Side-chain replacements in a nanobody against a Streptomyces DUF6919 protein

The starting design is a 118-residue nanobody that sits across a helix and a neighbouring strand of its target, a DUF6919 domain-containing protein from an unclassified Streptomyces. Every structure and binding outcome here comes from computation, and none has been measured.

Target, possibly one domain of the protein: MRTPWMSRRDRRLWQSASTVPDLGELMARWLEGDLKSWPGYAPGYGPDDETRHLVPTLAALNRAGVLTHGSQPGHMGAGFDGAWWSQRAAVSGFVADPSLFRELLFAAADNALLTLVTGGQEAYWPEPIPVTTRNSETVTDFGMHLGRRDLRCMWPTINDEAFTAIEAAWQVTMVAPGFGALGERMWPVLATAVEEAVDVAA

Starting nanobody: QVQLVESGGGLVRPGGSLRLSCAASGSGFRLLLMGWYRQAPGKQRELVARILINGSTEYADSVKGRFTISRDNAKNAVYLQMNSLKPEDTAVYYCNAFANSAVVDKYWGQGTQVTVSS

This is the structural model for those sequences.
């Protein structure tokens, strides 16, 4: 397998992970700048500038076993192109642990988050959630179900046990109900939910 | 569109039992979470019990050991078995659901009265 953006050290670390939480620990380290690369091909180092303030929360989610593969903050304003851009706070990831799944979904319901769940025991493919607009036209959505081929593209060099674990996991997408910075209230909600899940599992 | 219809309320003596049922009518959605809330006269609505699509449950402390929630995912139905009923359980009981949806949808039933009295 070829991952030319990854060092031999990084490839070995990612190949040593066997569970969704194992991958989450490595993802948290990538978000924090300790790892230089991850298998999903992200040129350069670390997360995008717009998500820097999310790193502590995203790292906490990943260490708790929410393996995130996409996120964005809530924001609205004029873009570089003169158009009006609007974003919902949004995150998508994999969840294998039932206690974690429980606490996330209870928190989403209690806080009126838009929520899509696919994978796990039952496949259900609802319409993805629009999360970014440019001049009122949708340019990004979150929550598309990732099938086996999509997962192979996202995770090209992980071991077979880890891949099987991702394939079996719930694919969870959570989105603030409104566009703009008020949606940033979602992040502490999710951080608290994963803390609750750790307490229940212990 | 989902409509929730409750049934099973009524008058019962202390120590008695009731079984509440709630069925979702409509199509196109799975319900991630279903549950029961109650509101007594002069009080705020409170969670009684809820059950997630994977079977995980949560109960109010006041009903643990006496009430049992269950669901039938194929029917989008939720049930509340209420045993050892007390006068304090007297309330209107509301079915509630949280959808697997690209829009914010919390669905509420119209409520069913439960009265526990001598």
């Amino acid at each position: 397998m070829r991952t030319p953006w990854m060092s031999r050290r990084d490839r070995r670390l990612w190949q040593s992970a066997s569970t969704v939480p194992d991958l989450g620990e490595l993802m948290a380290r990538w978000l924090e700048g300790d790892l230089k690369s991850w298998p999903g091909y992200a040129p350069g180092y670390g997360p995008d500038d717009e998500t820097r303030h999310l790193v502590p929360t995203l790292a906490a989610l990943n260490r708790a076993g929410v393996l995130t593969h996409g996120s964005q903050p809530g924001h609205m304003g004029a873009g570089f192109d003169g158009a009006w851009w609007s974003q919902r706070a949004a995150v998508s990831g994999f969840v294998a642990d039932p206690s974690l799944f429980r606490e996330l979904l209870f928190a989403a319901a209690d806080n009126a988050l838009l929520t899509l769940v696919t994978g796990g025991q039952e496949a259900y493919w609802p319409e993805p959630i629009p999360v970014t607009t440019r001049n009122s036209e949708t340019v990004t959505d979150f929550g598309m179900h990732l099938g086996r081929r999509d997962l192979r593209c996202m995770w090209p060099t992980i071991n077979d046990e880890a891949f099987t674990a991702i394939e079996a996991a719930w694919q969870v997408t959570m989105v603030a109900p409104g566009f703009g910075a008020l949606g940033e209230r979602m992040w502490p909600v999710l951080a608290t939910a994963v803390e609750e899940a750790v307490d229940v599992a212990a | 569109q989902v409509q929730l219809v409750e049934s099973g309320g009524g008058l019962v003596r202390p120590g008695g039992s009731l079984r509440l049922s709630c069925a979702a009518s409509g199509s196109g959605f799975r319900l991630l979470l279903m549950g029961w809330y109650r509101q007594a006269p002069g009080k705020q609505r409170e969670l009684v019990a809820r059950i997630l699509i994977n079977g995980s449950t949560e109960y109010a402390d006041s009903v643990k050991g006496r009430f049992t929630i269950s669901r039938d995912n194929a029917k989008n139905a939720v049930y509340l078995q209420m045993n050892s009923l007390k006068p304090e359980d007297t309330a209107v009981y509301y079915c509630n659901a949280f959808a697997n949806s690209a829009v914010v949808d919390k669905y509420w039933g119209q409520g069913t009265q439960v009265t526990v009295s001598s």

Both chains are numbered sequentially, without an antibody numbering scheme. CDR2 covers the target's helix around Phe101, Arg102 and Phe106, with the binder's Arg50 forming a salt bridge to target Asp110. CDR3 runs from that helix's end along the strand carrying Thr115 and Val117, hydrogen bonding to its backbone. CDR1 reaches a target loop, where the binder's Gly28 hydrogen bonds to Tyr124 and its Arg30 pairs with Glu122. Each round alters the baseline, the best design so far.

1. The replacement p.Lys106Met, in CDR3, lowers predicted affinity. Lysine hydrogen bonds to the backbone of target Ala109, which methionine's side chain cannot do, and here methionine finds no stable contact. The pose also shifts, and the binder's Val104 leaves target Leu114.

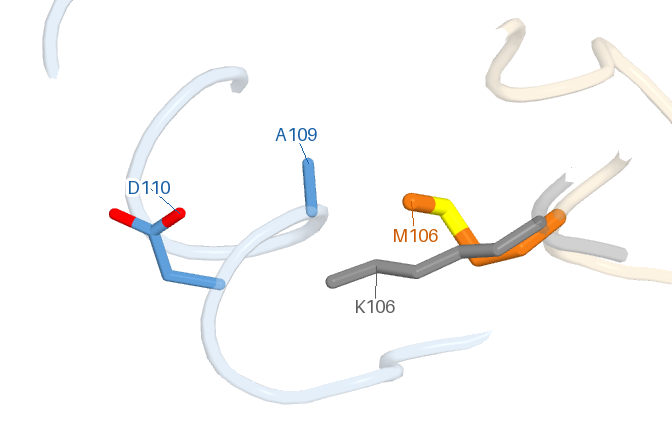
Close-up of p.Lys106Met near target Ala109 and Asp110, with the old side chain gray, the new one orange and the target blue. Throughout, dashed lines are the polar contacts of just the one model drawn; the discussion ignores those that don't recur across predictions.

2. With p.Ile53Val and p.Thr57Ile together in CDR2, predicted affinity is far lower. Ile53 rests on target Phe101 and Thr57 makes a backbone hydrogen bond to target Arg102. The variant cannot be placed with confidence, so its contacts are unknown and neither replacement can be singled out.

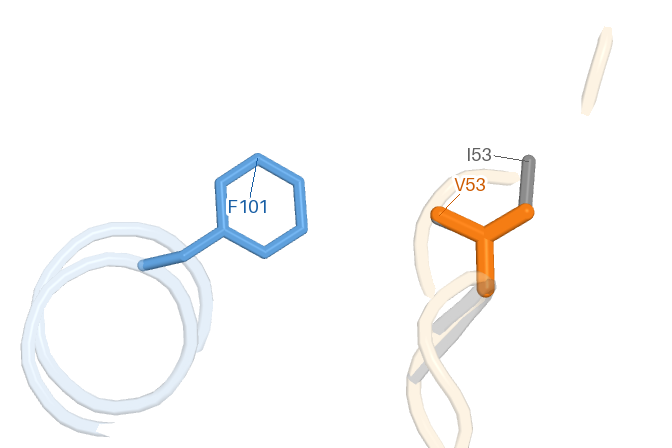
The p.Ile53Val replacement near target Phe101, with the variant laid onto the earlier design's pose.

3. In CDR1, p.Gly28His leaves predicted affinity about the same. Glycine's backbone hydrogen bond to target Tyr124 disappears and histidine makes no lasting contact, suggesting that this bond contributes little. The baseline keeps glycine.

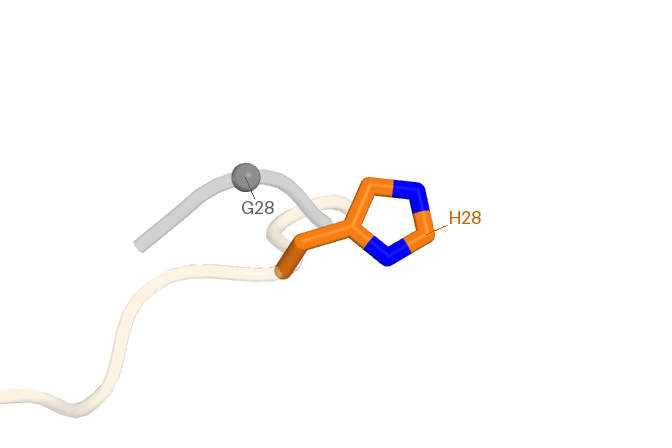
The p.Gly28His replacement, with no target residue close enough to draw.

4. Predicted affinity is essentially unchanged by p.Phe98Ile in CDR3. The ring lies against target Ala108, Ala109 and Thr115, whereas isoleucine reaches only Ala109, and the binder's Lys106 loses its hydrogen bond. A smaller hydrophobic side chain apparently suffices, but Phe98 stays.

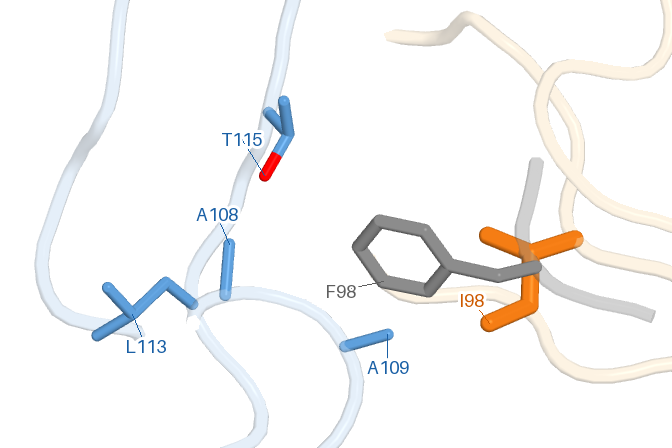
The p.Phe98Ile replacement beside target Ala108, Ala109, Leu113 and Thr115.

5. After p.Val103Thr in CDR3, predicted affinity is higher, and the variant becomes the baseline. Threonine keeps valine's branched shape while exchanging a methyl for a hydroxyl. Both merely graze target Leu114, so the contacts do not explain the gain.

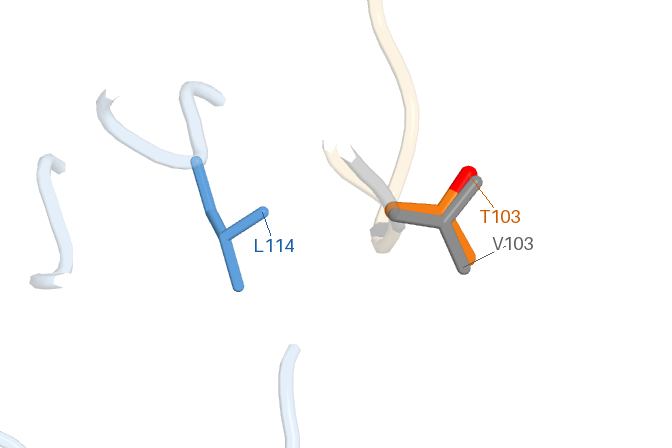
The p.Val103Thr replacement beside target Leu114.

6. Pairing p.Arg30Met in CDR1 with p.Glu58Asp in CDR2 raises predicted affinity, and both carry forward. In the baseline's model, Arg30 only brushes target Tyr124, while methionine lies against both Glu122 and Tyr124. Asp58 stays on target Phe106 as glutamate does, and the binder's Asn100 gains contact with target Leu116. Closer loop packing may help, but neither replacement is isolated.

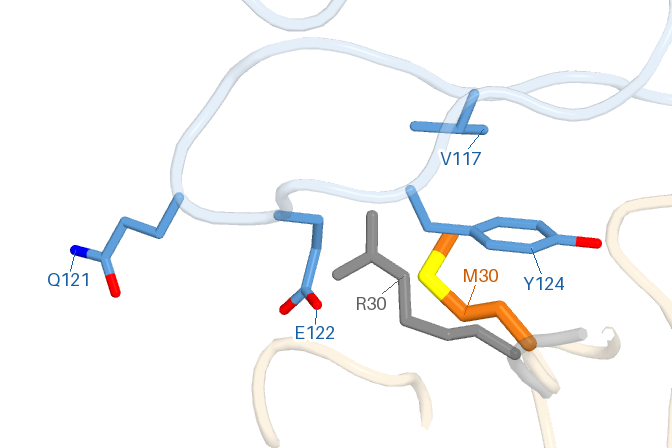
The p.Arg30Met replacement among target Val117, Gln121, Glu122 and Tyr124.

7. For p.Ala102Glu in CDR3, predicted affinity is much lower. Both residues contact target Ile129, but the binder's Lys106 stops packing against target Ala109. A bulky carboxylate plausibly fits poorly against a hydrophobic side chain that suits alanine's methyl.

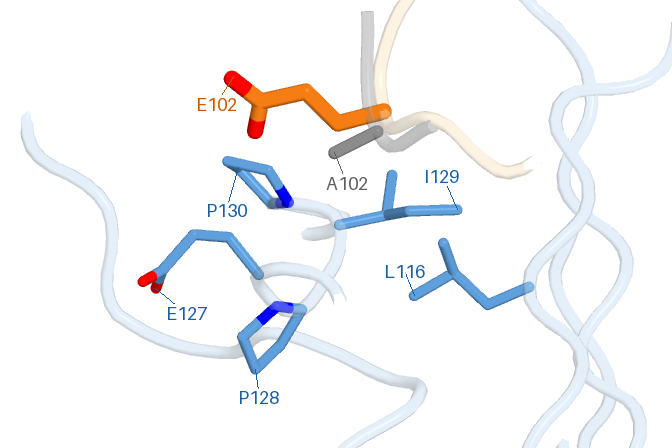
The p.Ala102Glu replacement near target Leu116 and Glu127 through Pro130.

8. Combining p.Ser101Thr and p.Thr103Ser in CDR3 gives far lower predicted affinity. In this comparison Ser101 lightly touches target Leu114, Thr115 and Leu116, and threonine only the latter two, while position 103 still skims Leu114. The binder's Asn100 leaves target Leu116 as Val104 gains Leu114 and Pro177. The loop seems to settle differently, and either replacement could be responsible.

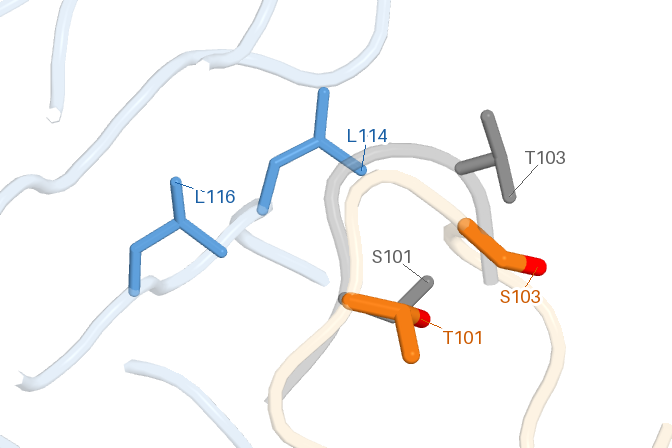
The p.Ser101Thr and p.Thr103Ser replacements beside target Leu114 and Leu116.

9. Predicted affinity is higher with p.Thr57Trp in CDR2, making this the new baseline. The backbone hydrogen bond to target Arg102 persists, and the binder's Asn100 loses contact with target Leu116. The large indole acquires no clear packing partner, so the improvement is unexplained.

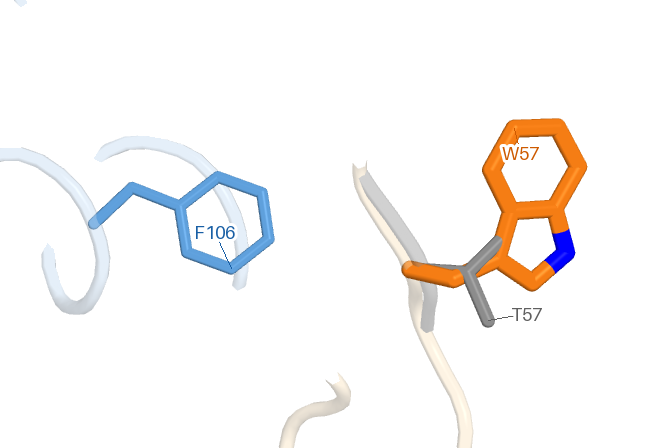
The p.Thr57Trp replacement near target Phe106.

10. Together, p.Asn54Asp in CDR2 and p.Lys106Gly in CDR3 lower predicted affinity. Asn54 sits against target Phe101 and Trp170, whereas aspartate just grazes Pro98 and Phe101. Glycine gives up lysine's packing and hydrogen bond at target Ala109. The binder's Trp57 also loses its bond to target Arg102, though Asn100 regains Leu116. Both replacements shed contacts, so either could contribute.

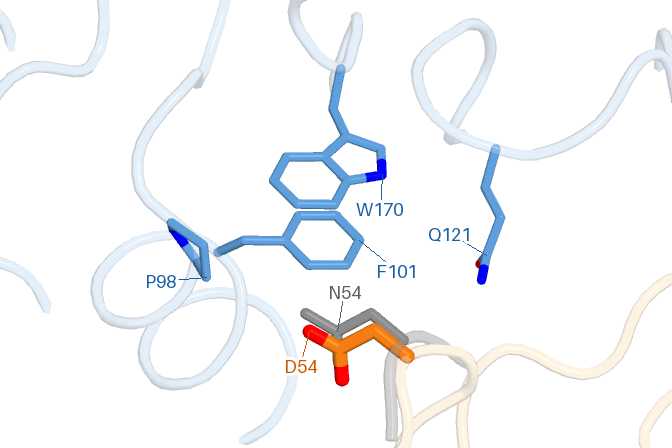
The p.Asn54Asp replacement near target Pro98, Phe101, Gln121 and Trp170.

11. The isomeric replacement p.Leu52Ile in CDR2 results in lower predicted affinity. Isoleucine retains leucine's contacts with target Phe101, Arg102 and Leu105 and even adds Phe106. The contacts do not account for the drop, though branching nearer the backbone may fit this helical face less comfortably.

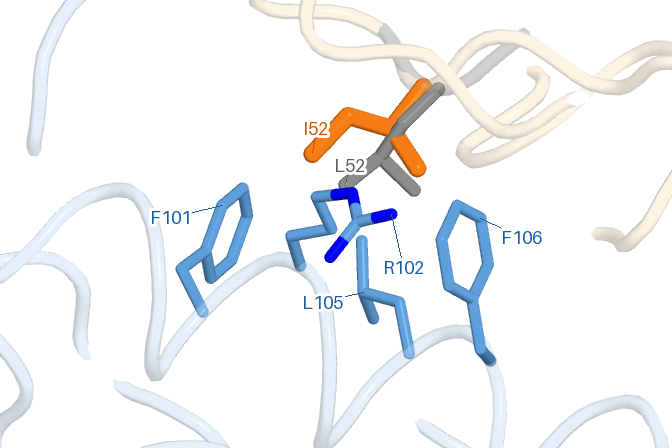
The p.Leu52Ile replacement against target Phe101, Arg102, Leu105 and Phe106.

12. On its own, p.Asn54Asp lowers predicted affinity. Asparagine's packing against target Phe101 and Trp170 dwindles to a light touch on Phe101. Since the two side chains are nearly the same shape, the likely cost is placing a negative charge beside aromatic rings.

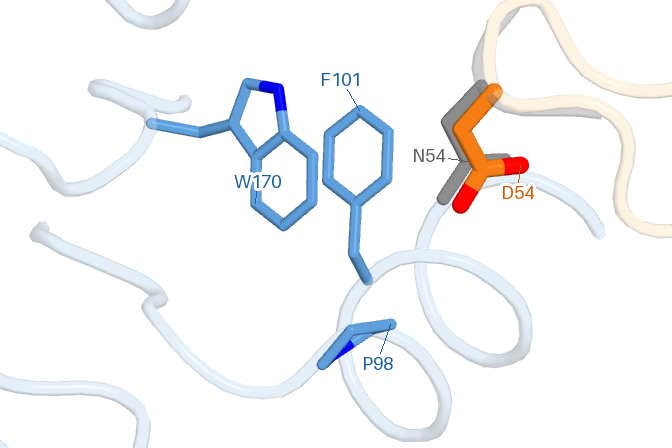
The p.Asn54Asp replacement beside target Pro98, Phe101 and Trp170.

13. With p.Phe98Thr and p.Thr103Met in CDR3, predicted affinity is far lower. Phe98 covers target Leu105, Ala108, Ala109 and Thr115, none of which threonine holds, while position 103 remains marginal at Leu114. Binder Val104 gains target Leu114, but binder Met30 leaves Tyr124, Asp105 leaves Ala112, and Lys106 loses its hydrogen bond. Uncovering the hydrophobic patch is a plausible cause, although Met103 may contribute.

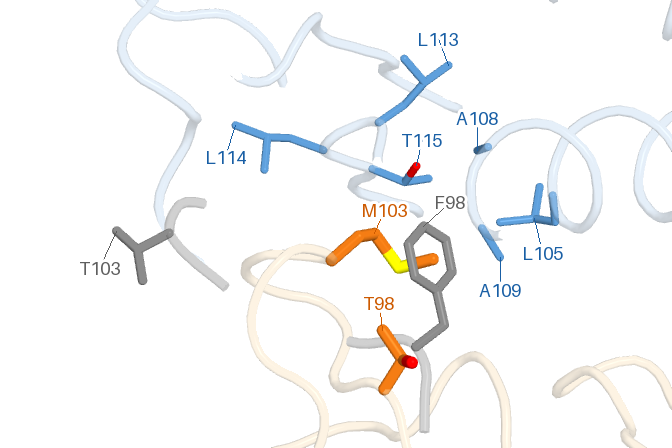
The p.Phe98Thr and p.Thr103Met replacements near target Leu105, Ala108, Ala109 and Leu113 through Thr115.

14. Making p.Met30Gly in CDR1 alongside p.Lys106Met in CDR3 yields higher predicted affinity, and both enter the baseline. Methionine's packing on target Glu122 and Tyr124 gives way to glycine's slight contact with Tyr124. Met106 lacks lysine's hydrogen bond but, unlike in round 1, keeps against target Ala109. The contacts do not explain the gain or divide the credit, and the effect of Met106 may depend on the surrounding sequence.

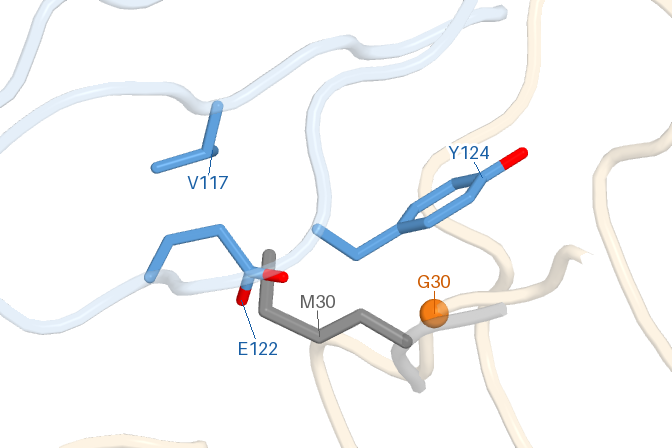
The p.Met30Gly replacement near target Val117, Glu122 and Tyr124.

15. Predicted affinity is much lower after p.Asn100Ile in CDR3. Asparagine hydrogen bonds to the backbone of target Val117 and lies against Tyr124 and Pro126, whereas isoleucine contacts only Leu116. Binder Gly28, Ile53 and Phe98 lose target Tyr124, Phe101 and Leu105, respectively. New contacts, including a salt bridge from binder Asp58 to target Arg102, apparently cannot compensate.

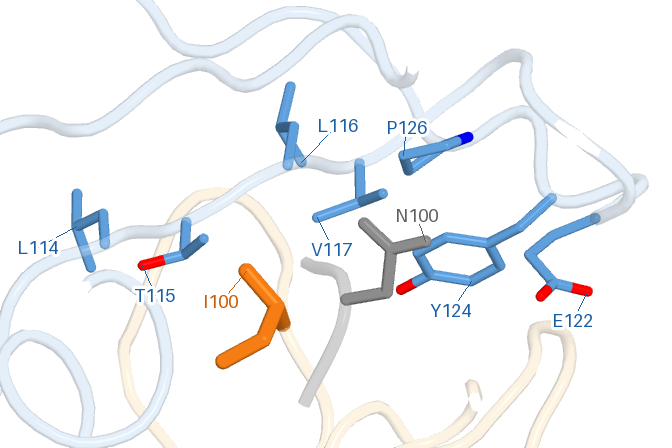
The p.Asn100Ile replacement near target Leu114 through Val117, Glu122, Tyr124 and Pro126.

16. At the same position, p.Asn100Phe makes predicted affinity far lower. The ring keeps target Pro126 but loses Tyr124 and the Val117 hydrogen bond, and the wider interface rearranges much as with isoleucine. Two differently shaped hydrophobes giving this result suggests that asparagine's amide holds CDR3 in register on the strand.

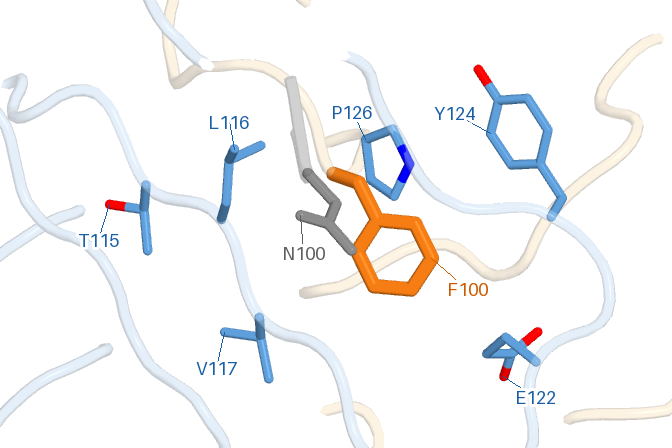
The p.Asn100Phe replacement near target Thr115 through Val117, Glu122, Tyr124 and Pro126.

17. For p.Val104Gly in CDR3, predicted affinity is lower. Both residues scarcely reach target Leu114, yet binder Ser101 loses its backbone hydrogen bond to target Thr115, Phe98 leaves Leu105, and Leu52 trades Phe101 for Phe106. Valine may support the loop's shape, which flexible glycine would loosen.

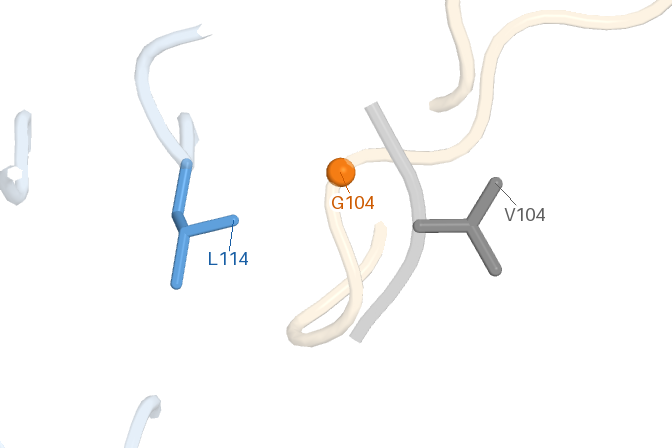
The p.Val104Gly replacement beside target Leu114.

18. The CDR3 replacement p.Phe98Asp leaves predicted affinity far lower. Aspartate holds none of the ring's contacts with target Leu105, Ala108, Ala109 and Thr115. Binder Gly28, Leu32 and Asn100 also lose contacts, while Phe29 and Leu52 gain some. Given the results with isoleucine and threonine, this patch seems to need a hydrophobic partner, though not necessarily an aromatic one.

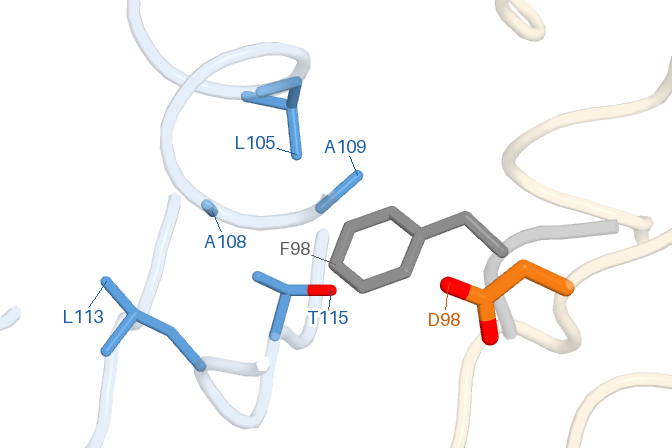
The p.Phe98Asp replacement near target Leu105, Ala108, Ala109, Leu113 and Thr115.

The best design is the baseline from round 14, carrying p.Arg30Gly, p.Thr57Trp, p.Glu58Asp, p.Val103Thr and p.Lys106Met. Its predicted affinity is far higher than the starting design's, and its interface is modelled with confidence.

Final nanobody: QVQLVESGGGLVRPGGSLRLSCAASGSGFGLLLMGWYRQAPGKQRELVARILINGSWDYADSVKGRFTISRDNAKNAVYLQMNSLKPEDTAVYYCNAFANSATVDMYWGQGTQVTVSS

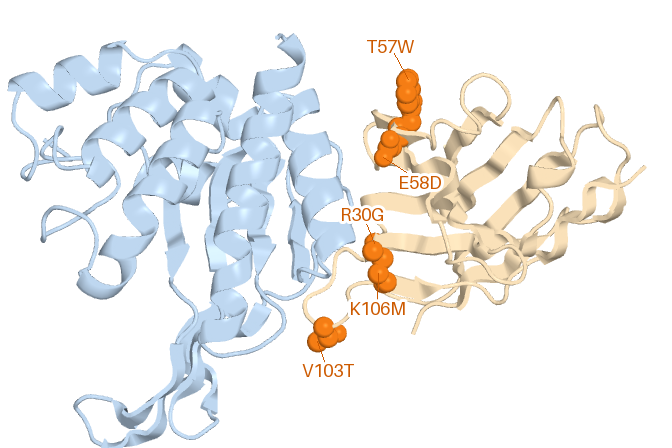
The whole final complex, with the target pale blue, the binder pale orange and side chains that differ from the start as orange spheres.

On the target's helix, the predictions favor hydrophobic cover from binder Phe98, over Leu105, Ala108 and Ala109, and from Leu52, with neutral Asn54 beside target Phe101. Binder Leu32, Leu33, Ile53 and the Arg50 salt bridge also carry the modelled interface, though none is tested alone. Along the strand, the predictions favor binder Asn100 bonding to target Val117, Ser101 pairing with Thr115, small Ala102 against Ile129, and Val104 supporting the loop. Binder Trp57 and Thr103 are each preferred for reasons the contacts do not reveal, while Gly30, Asp58 and Met106 gain only in combinations. The predictions argue against negative charge at binder positions 54, 98 and 102, hydrophobic replacements for Asn100, isoleucine at 52 and glycine at 104.